Biochemist: The target is protein GrpE from the Parcubacteria group: MKKNNMAEEKKDLNEQSGNSENNAVNVPDEAKALSDKSSGAGTAADNKSDEKTLEEKYKRALADYQNLLKQTAKEKMEFALFANELMLKEILPVYDHLKMAVEHHSGESTDEWITGVKHVVKQFKDVLEKIGVEEIKVKDKEYDHNIMEAISNEEIEDKSLDGKVAKLVKAGYKLNGKVIAAAKVVVYKVK

The starting design is a 65-residue minibinder: QDPPDNLEAMERLLRKLERKLEEILPSLDDSSSPEPRRIFETFARRLRKLQEKLEEVLEELEDPQ

Folding the sequences together gives this model.
Amino acid sequence: MKKNNMAEEKKDLNEQSGNSENNAVNVPDEAKALSDKSSGAGTAADNKSDEKTLEEKYKRALADYQNLLKQTAKEKMEFALFANELMLKEILPVYDHLKMAVEHHSGESTDEWITGVKHVVKQFKDVLEKIGVEEIKVKDKEYDHNIMEAISNEEIEDKSLDGKVAKLVKAGYKLNGKVIAAAKVVVYKVK
Amino acid sequence: QDPPDNLEAMERLLRKLERKLEEILPSLDDSSSPEPRRIFETFARRLRKLQEKLEEVLEELEDPQ
């Protein structure tokens, strides 16, 4: 039987093992065993009625407990999703600074410290991509207010460039397709 | 990617960055400009703040109050 328990949660997964002997908090098999016993042996109506009532209270409590676990897991996941975006908004400026340090380095490309920083930038990029972060591509694109913010205009005579991105000032990013930081750009404007 | 796992990947990344930065800083004095040292000193401060915040987030994830 696989540990992934997709097979264990199939409706065909009958625990003849129903073994809650392991001090497990989960006792649905004991509830069934109790129910089956009481339905088969009912010699006194009061005893059988009391067993049915206790069984119903037990099953309700178990369902309430499992609903609480499900709600708690949902809330934890929702917090983690929010926290991912919040932390990425704090982390991405650091990444941008490292990239700028590499791009503006005027010394030898074999300097020990710049080689170290280039490795850090690569590790950053790999982790960001694994998380689902991608940089917004702006080169040769028309300005798009959904993914970009124009911080200034560059006047130009060539009308064919009007409204196109002239320069990327600050990288923008998406997380799983959602824009979490708009790219900051300079846009061409015909005068 | 599982959002809690992503937060842990970020934490491992930040710890690795701090270690690498400590290895790099001594070699920054051989520069024609003080700009790289200032950039990385600012980076070190931001990194420490980020690590503190991420630790708080991870603690909240284990004990959601």

Where does it sit?

Structural biologist: Its two helices lie against a helical, largely hydrophobic surface, running from the target's Met77 and Phe79 past Met87, Ile91 and Phe124 to Trp113. Every structure and outcome here is computed, not measured.

Biochemist: R46Q+L50Y would impair recognition of the target. True?

Structural biologist: True, predicted recognition is impaired. In the binder's second helix, Arg46 touches the target's Val94 and hydrogen-bonds to His97, while Leu50 rests against Glu90 and Ile91. The variant has no reliable pose to explain the loss, so the starting design remains the running best.

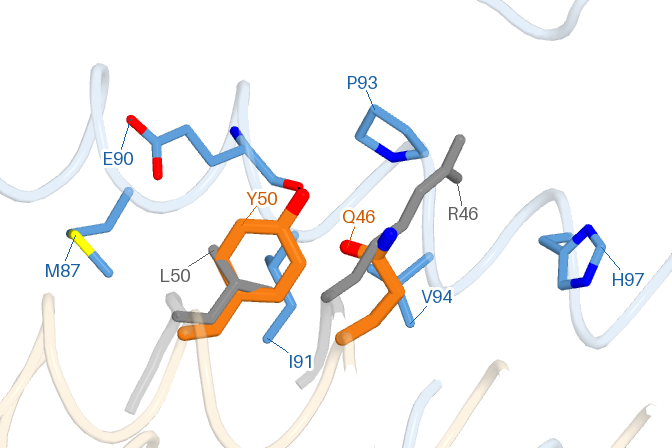
R46Q+L50Y near the target's Glu90, Ile91, Val94 and His97, with old side chains gray, new ones orange and target residues blue. Throughout, dashed lines are the polar contacts of just the one model drawn; the text goes by what most predictions agree on, which may be fewer bonds.

Biochemist: Quick check on K20S: gain, loss, or wash?

Structural biologist: A predicted gain, so it stays. Lys20, in the first helix, leans on the target's Val120; serine only grazes Val120 and Gln123. The binder's Ile24 now reaches Val117, and its Lys53 forms a salt bridge with Glu90. Perhaps the shorter side chain lets the helices settle better.

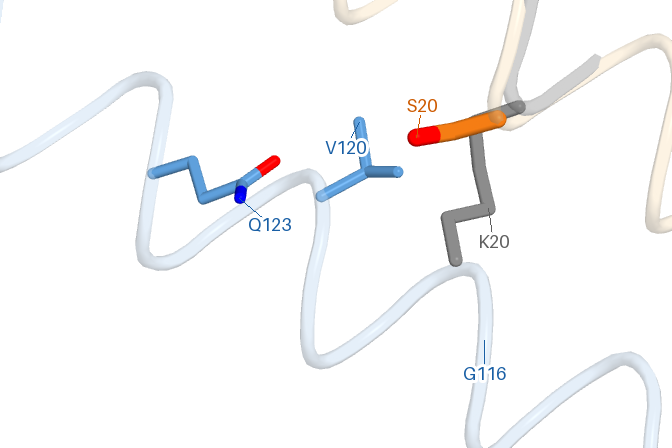
K20S with the target's Gly116, Val120 and Gln123.

Biochemist: Is binding lower or higher after P64M?

Structural biologist: Higher, as modelled, and it's carried forward. Pro64, in the binder's tail, hardly reaches the target's Lys76. Flexible methionine lies against Glu75, Lys76 and Phe79, which probably outweighs the binder's Leu61 losing its backbone hydrogen bond to Lys76.

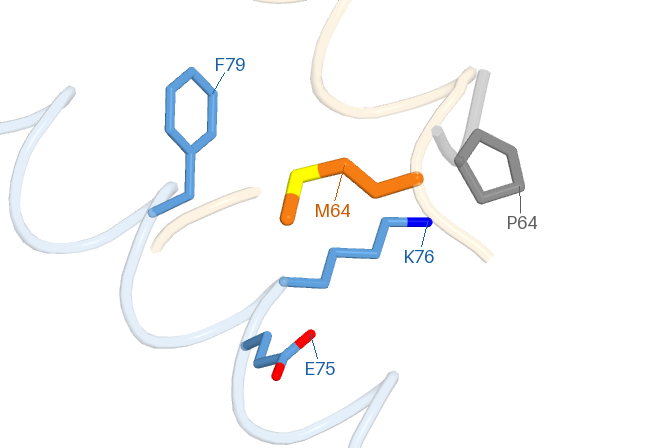
P64M with the target's Glu75, Lys76 and Phe79.

Biochemist: Is S33Q an upgrade?

Structural biologist: No, a predicted sidegrade, so Ser33 stays. Neither side chain makes lasting target contact from this loop between the binder's helices.

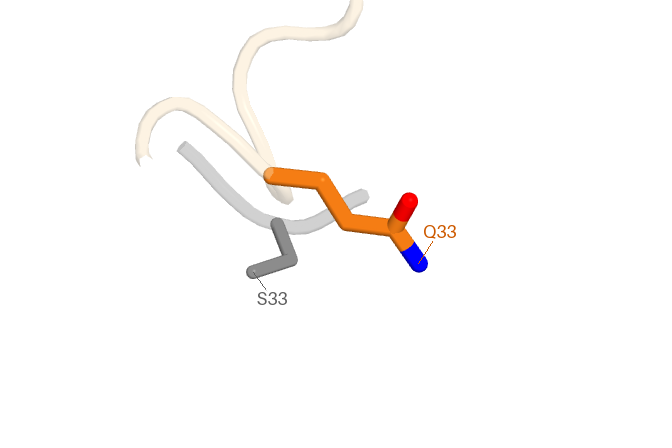
S33Q, with no target residue close enough to draw.

Biochemist: I39F would weaken recognition. True?

Structural biologist: Not true; predicted recognition holds steady. Ile39, early in the second helix, has no stable target contact, whereas phenylalanine reaches the target's His97 and Ala101. The added contact brings no evident benefit and isn't kept.

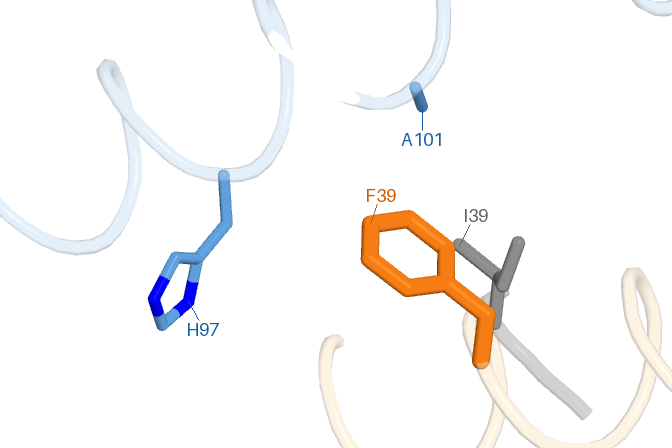
I39F with the target's His97 and Ala101.

Biochemist: R46W+L50R: gain, loss, or wash?

Structural biologist: A large predicted loss. Trp46 still touches the target's Val94 but lacks arginine's hydrogen bond to His97. Arg50 gains a salt bridge and a hydrogen bond with Glu90, yet gives up Ile91. Charge pairing may be a poor substitute for hydrophobic cover, though either mutation could be responsible.

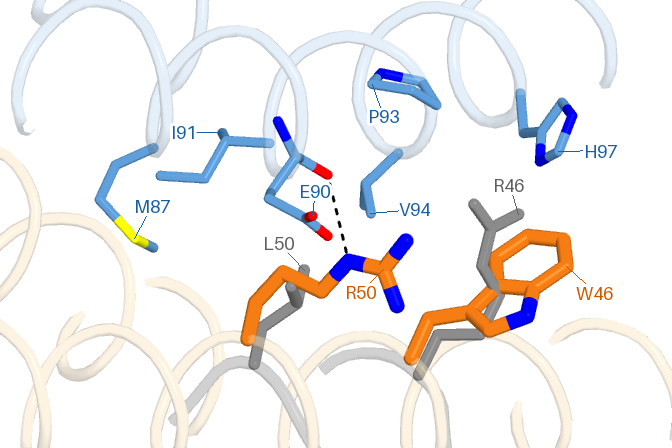
R46W+L50R near the target's Glu90, Ile91, Val94 and His97.

Biochemist: Does binding go down or up with M10T+L50H?

Structural biologist: Far down, in the prediction. The binder's Met10 nestles among the target's Asn84, Leu88, Ile91 and Ile131, and Leu50 also covers Ile91. Both replacements are more polar, which plausibly suits this greasy patch badly, but no dependable pose emerges.

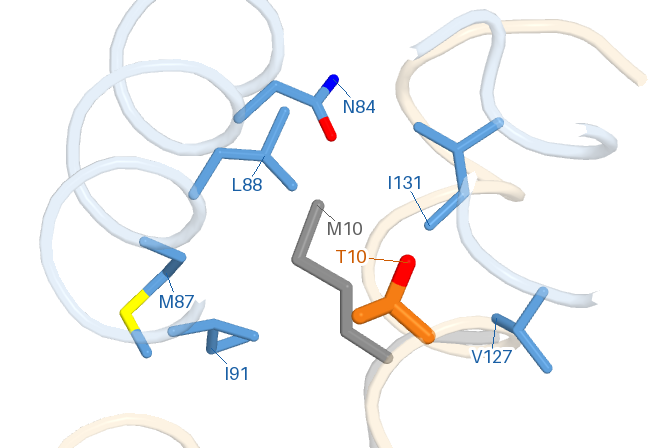
M10T, with the variant laid onto the earlier pose, near the target's Asn84, Leu88, Ile91 and Ile131.

Biochemist: Is L61V an improvement?

Structural biologist: No, a computed downgrade. Leu61, at the end of the second helix, spans the target's Lys76, Phe79 and Ala80. Valine regains the backbone hydrogen bond to Lys76 but loses Ala80, so it's probably too short.

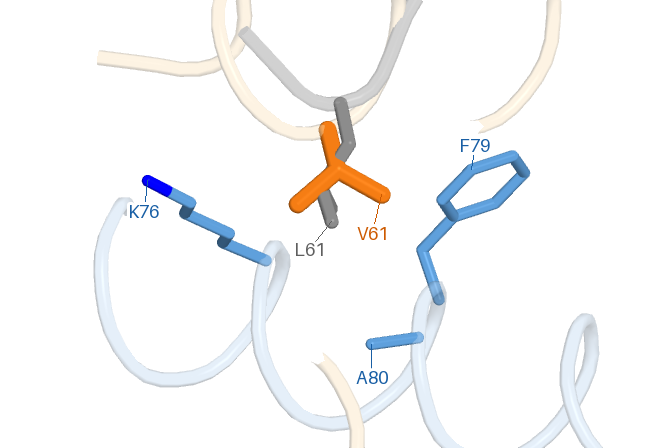
L61V with the target's Lys76, Phe79 and Ala80.

Biochemist: L28F+L50M would impair recognition. True?

Structural biologist: True, by the prediction. Phe28, closing the first helix, touches the target's Trp113 as leucine does, and Met50 adds Val94 to Glu90 and Ile91. The binder's Ser27 loses Glu112, but the contacts don't clearly explain the drop.

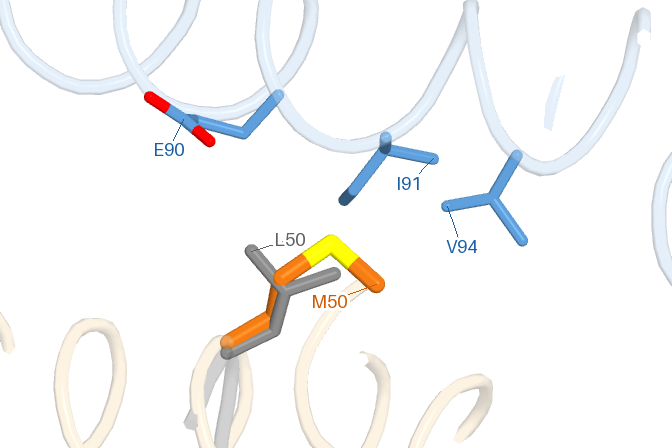
L50M with the target's Glu90, Ile91 and Val94, the old binder laid onto the new pose.

Biochemist: Gain, loss, or wash for Q1K+F43N?

Structural biologist: A predicted wash, so neither is kept. The binder's first residue only skims the target either way. In the running best, Phe43 in the second helix meets the target's His97 and Leu98; asparagine meets Val94 and hydrogen-bonds to His97. The binder's Phe40 takes over Leu98 and its Leu47 settles against Val94, perhaps compensating for the missing ring.

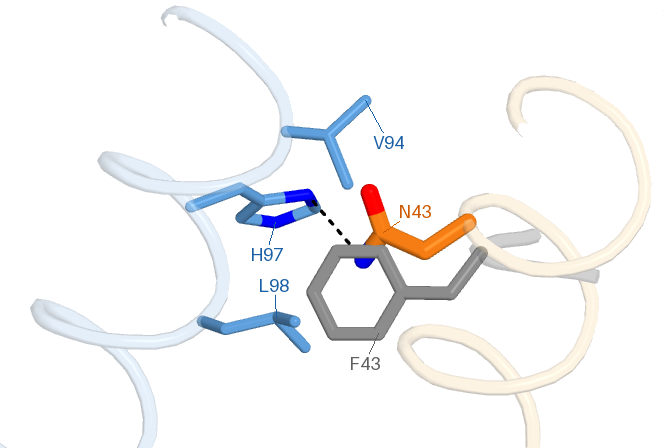
F43N with the target's Val94, His97 and Leu98.

Biochemist: Is binding lower or higher after L47Y?

Structural biologist: Lower, as modelled. Leu47 just brushes the target's Val94, and tyrosine finds no steady contact. Although the binder's Ile39 gains Ala101, its Phe40 loses Trp113 and Val117, and its Phe43 loses Leu98. The bulky ring seems to disturb its neighbours along the second helix.

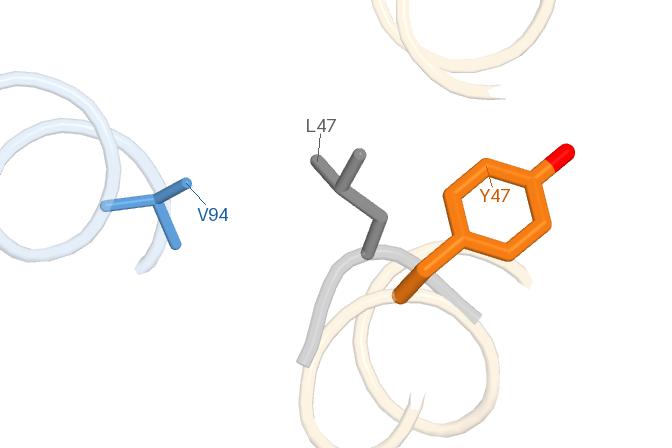
L47Y with the target's Val94.

Biochemist: Is L61Y an upgrade?

Structural biologist: No, more of a sidegrade in the prediction, so leucine stays. Tyrosine covers the same target residues, Lys76, Phe79 and Ala80, and the binder's Met64 gains a backbone hydrogen bond to Lys76. Considering valine too, reaching Ala80 appears to matter, while extra bulk adds little.

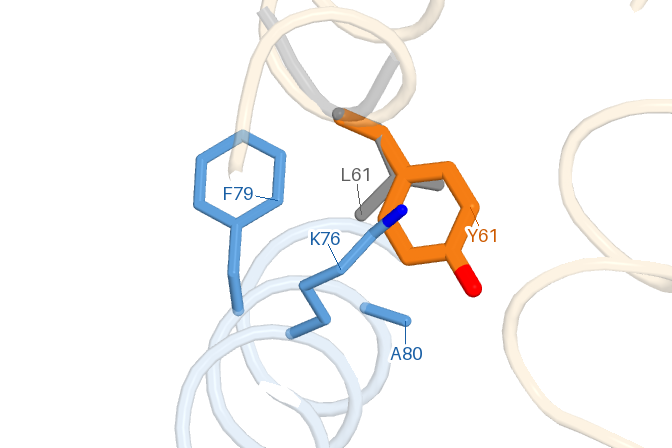
L61Y with the target's Lys76, Phe79 and Ala80.

Biochemist: M10V+L17M would hurt recognition. True?

Structural biologist: True, predicted recognition suffers badly. Met17 keeps leucine's contacts with the target's Val120 and Phe124, but Val10 loses Asn84 and Leu88 and scarcely reaches Ile91 and Ile131. That underfilled pocket is the likelier cause, though this round doesn't separate the mutations.

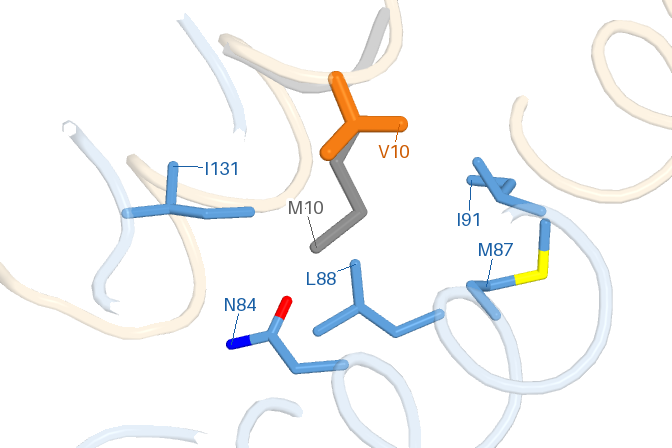
M10V with the target's Asn84, Leu88, Ile91 and Ile131.

Biochemist: Quick check on A9L+F43H: gain, loss, or wash?

Structural biologist: A computed gain, and both join the running best. Ala9, in the first helix, only grazes the target's Val127, whereas leucine makes hydrophobic contact with Ile131. His43 keeps His97 and trades Leu98 for Val94. As in the Asn43 variant, the binder's Phe40 picks up Leu98 and its Leu47 meets Val94. The salt bridge from its Lys53 to Glu90 disappears. Leu9 may supply the benefit, but neither mutation appears alone.

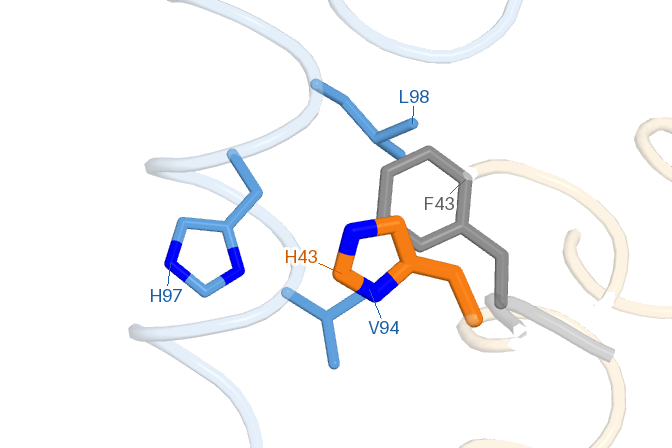
F43H with the target's Val94, His97 and Leu98.

Biochemist: Does R46V+L54F lower or raise binding?

Structural biologist: It lowers predicted binding sharply. Val46 retains the target's Val94, and Phe54 adds Ile91 to leucine's contact with Met87. However, the binder's Asn6 loses its hydrogen bond to the Ile131 backbone, its Ser27 loses Trp113, and its Phe40 loses Leu98. Such scattered losses suggest the binder shifts, possibly to accommodate the ring.

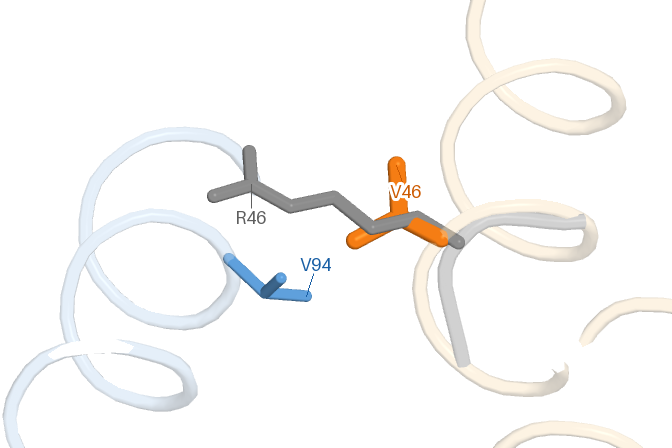
R46V with the target's Val94, the old binder laid onto the new pose.

Biochemist: Is L7D an upgrade?

Structural biologist: No, a large predicted downgrade. The binder's Leu7 lies against the target's Ala80, Ala83 and Asn84. The variant has no trustworthy pose, but burying a charge against those alanines would probably be costly.

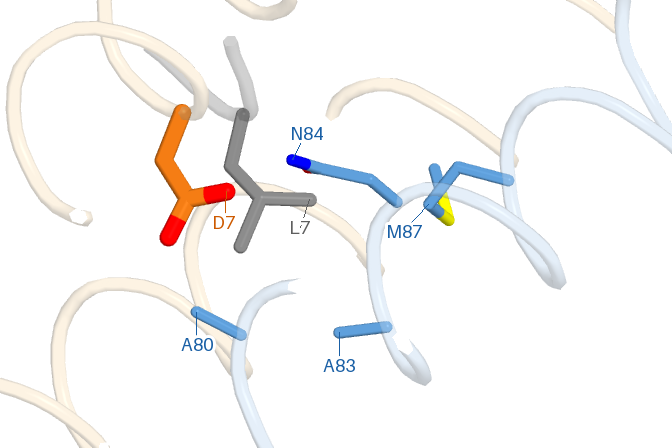
L7D with the target's Ala80, Ala83, Asn84 and Met87.

Biochemist: L17A+V57I would impair recognition. True?

Structural biologist: Not true; predicted recognition improves, and both are kept. In the first helix, Ala17 gives up the target's Val120 but retains Phe124. In the second, Ile57 extends valine's contact with Phe79 to Ala83 and Met87. The binder's Met10 also gains Met87, and its Asn6 hydrogen-bonds to Asn84 instead of Ile131, while its Pro36 loses Trp113 and its Arg46 loses Val94. Better filling around Met87 may explain the gain, though the credit can't be divided.

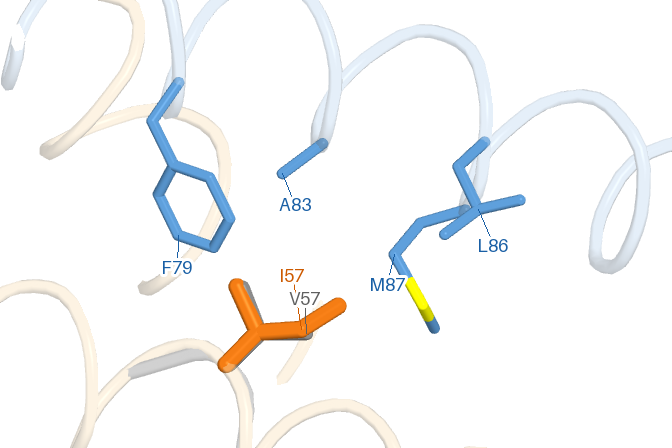
V57I with the target's Phe79, Ala83, Leu86 and Met87, the old binder laid onto the new pose.

Biochemist: Which design is best overall?

Structural biologist: The one carrying A9L+L17A+K20S+F43H+V57I+P64M, with a confidently modelled interface and far better predicted binding than the start: QDPPDNLELMERLLRKAERSLEEILPSLDDSSSPEPRRIFETHARRLRKLQEKLEEILEELEDMQ

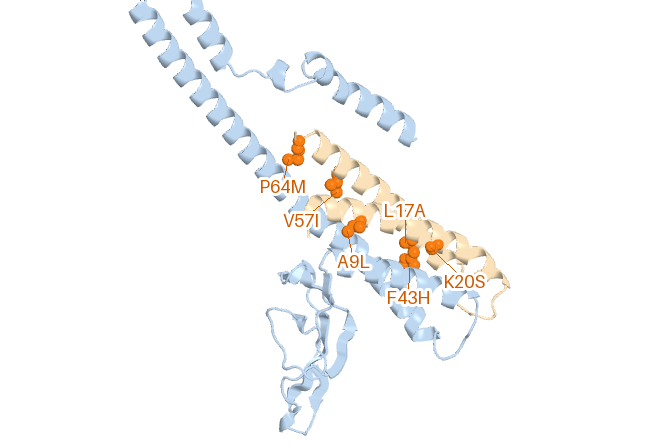
The whole final complex, target pale blue and binder pale orange, with side chains that differ from the start as orange spheres.

Biochemist: So what does this target want from a binder?

Structural biologist: The predictions favor well-fitted hydrophobic side chains. On the binder's first helix, that means Leu7 against the target's Ala80 and Ala83, Leu9 beside Ile131, and long Met10 reaching Leu88 and Ile91. On the second, Leu50, Leu54 and Ile57 surround Met87, while Leu61 and the tail's Met64 cover Lys76 and Phe79. The binder's Ile24, Leu28 and Phe40 hold the Trp113 end.

Small residues suit binder positions 17 and 20, with Ser20 ultimately hydrogen-bonding to the target's Gln123. Position 43 tolerates polar side chains beside His97, and the binder's Arg46 and Lys53 end up paired with Glu90.

The predictions argue against aspartate at binder position 7, tyrosine at 47 and valine at 61. Shortening Met10 or replacing Arg46, Leu50 or Leu54 also looks risky, though that evidence comes only from paired mutations. Extra contact alone isn't enough, especially when it comes with losses elsewhere along the helices.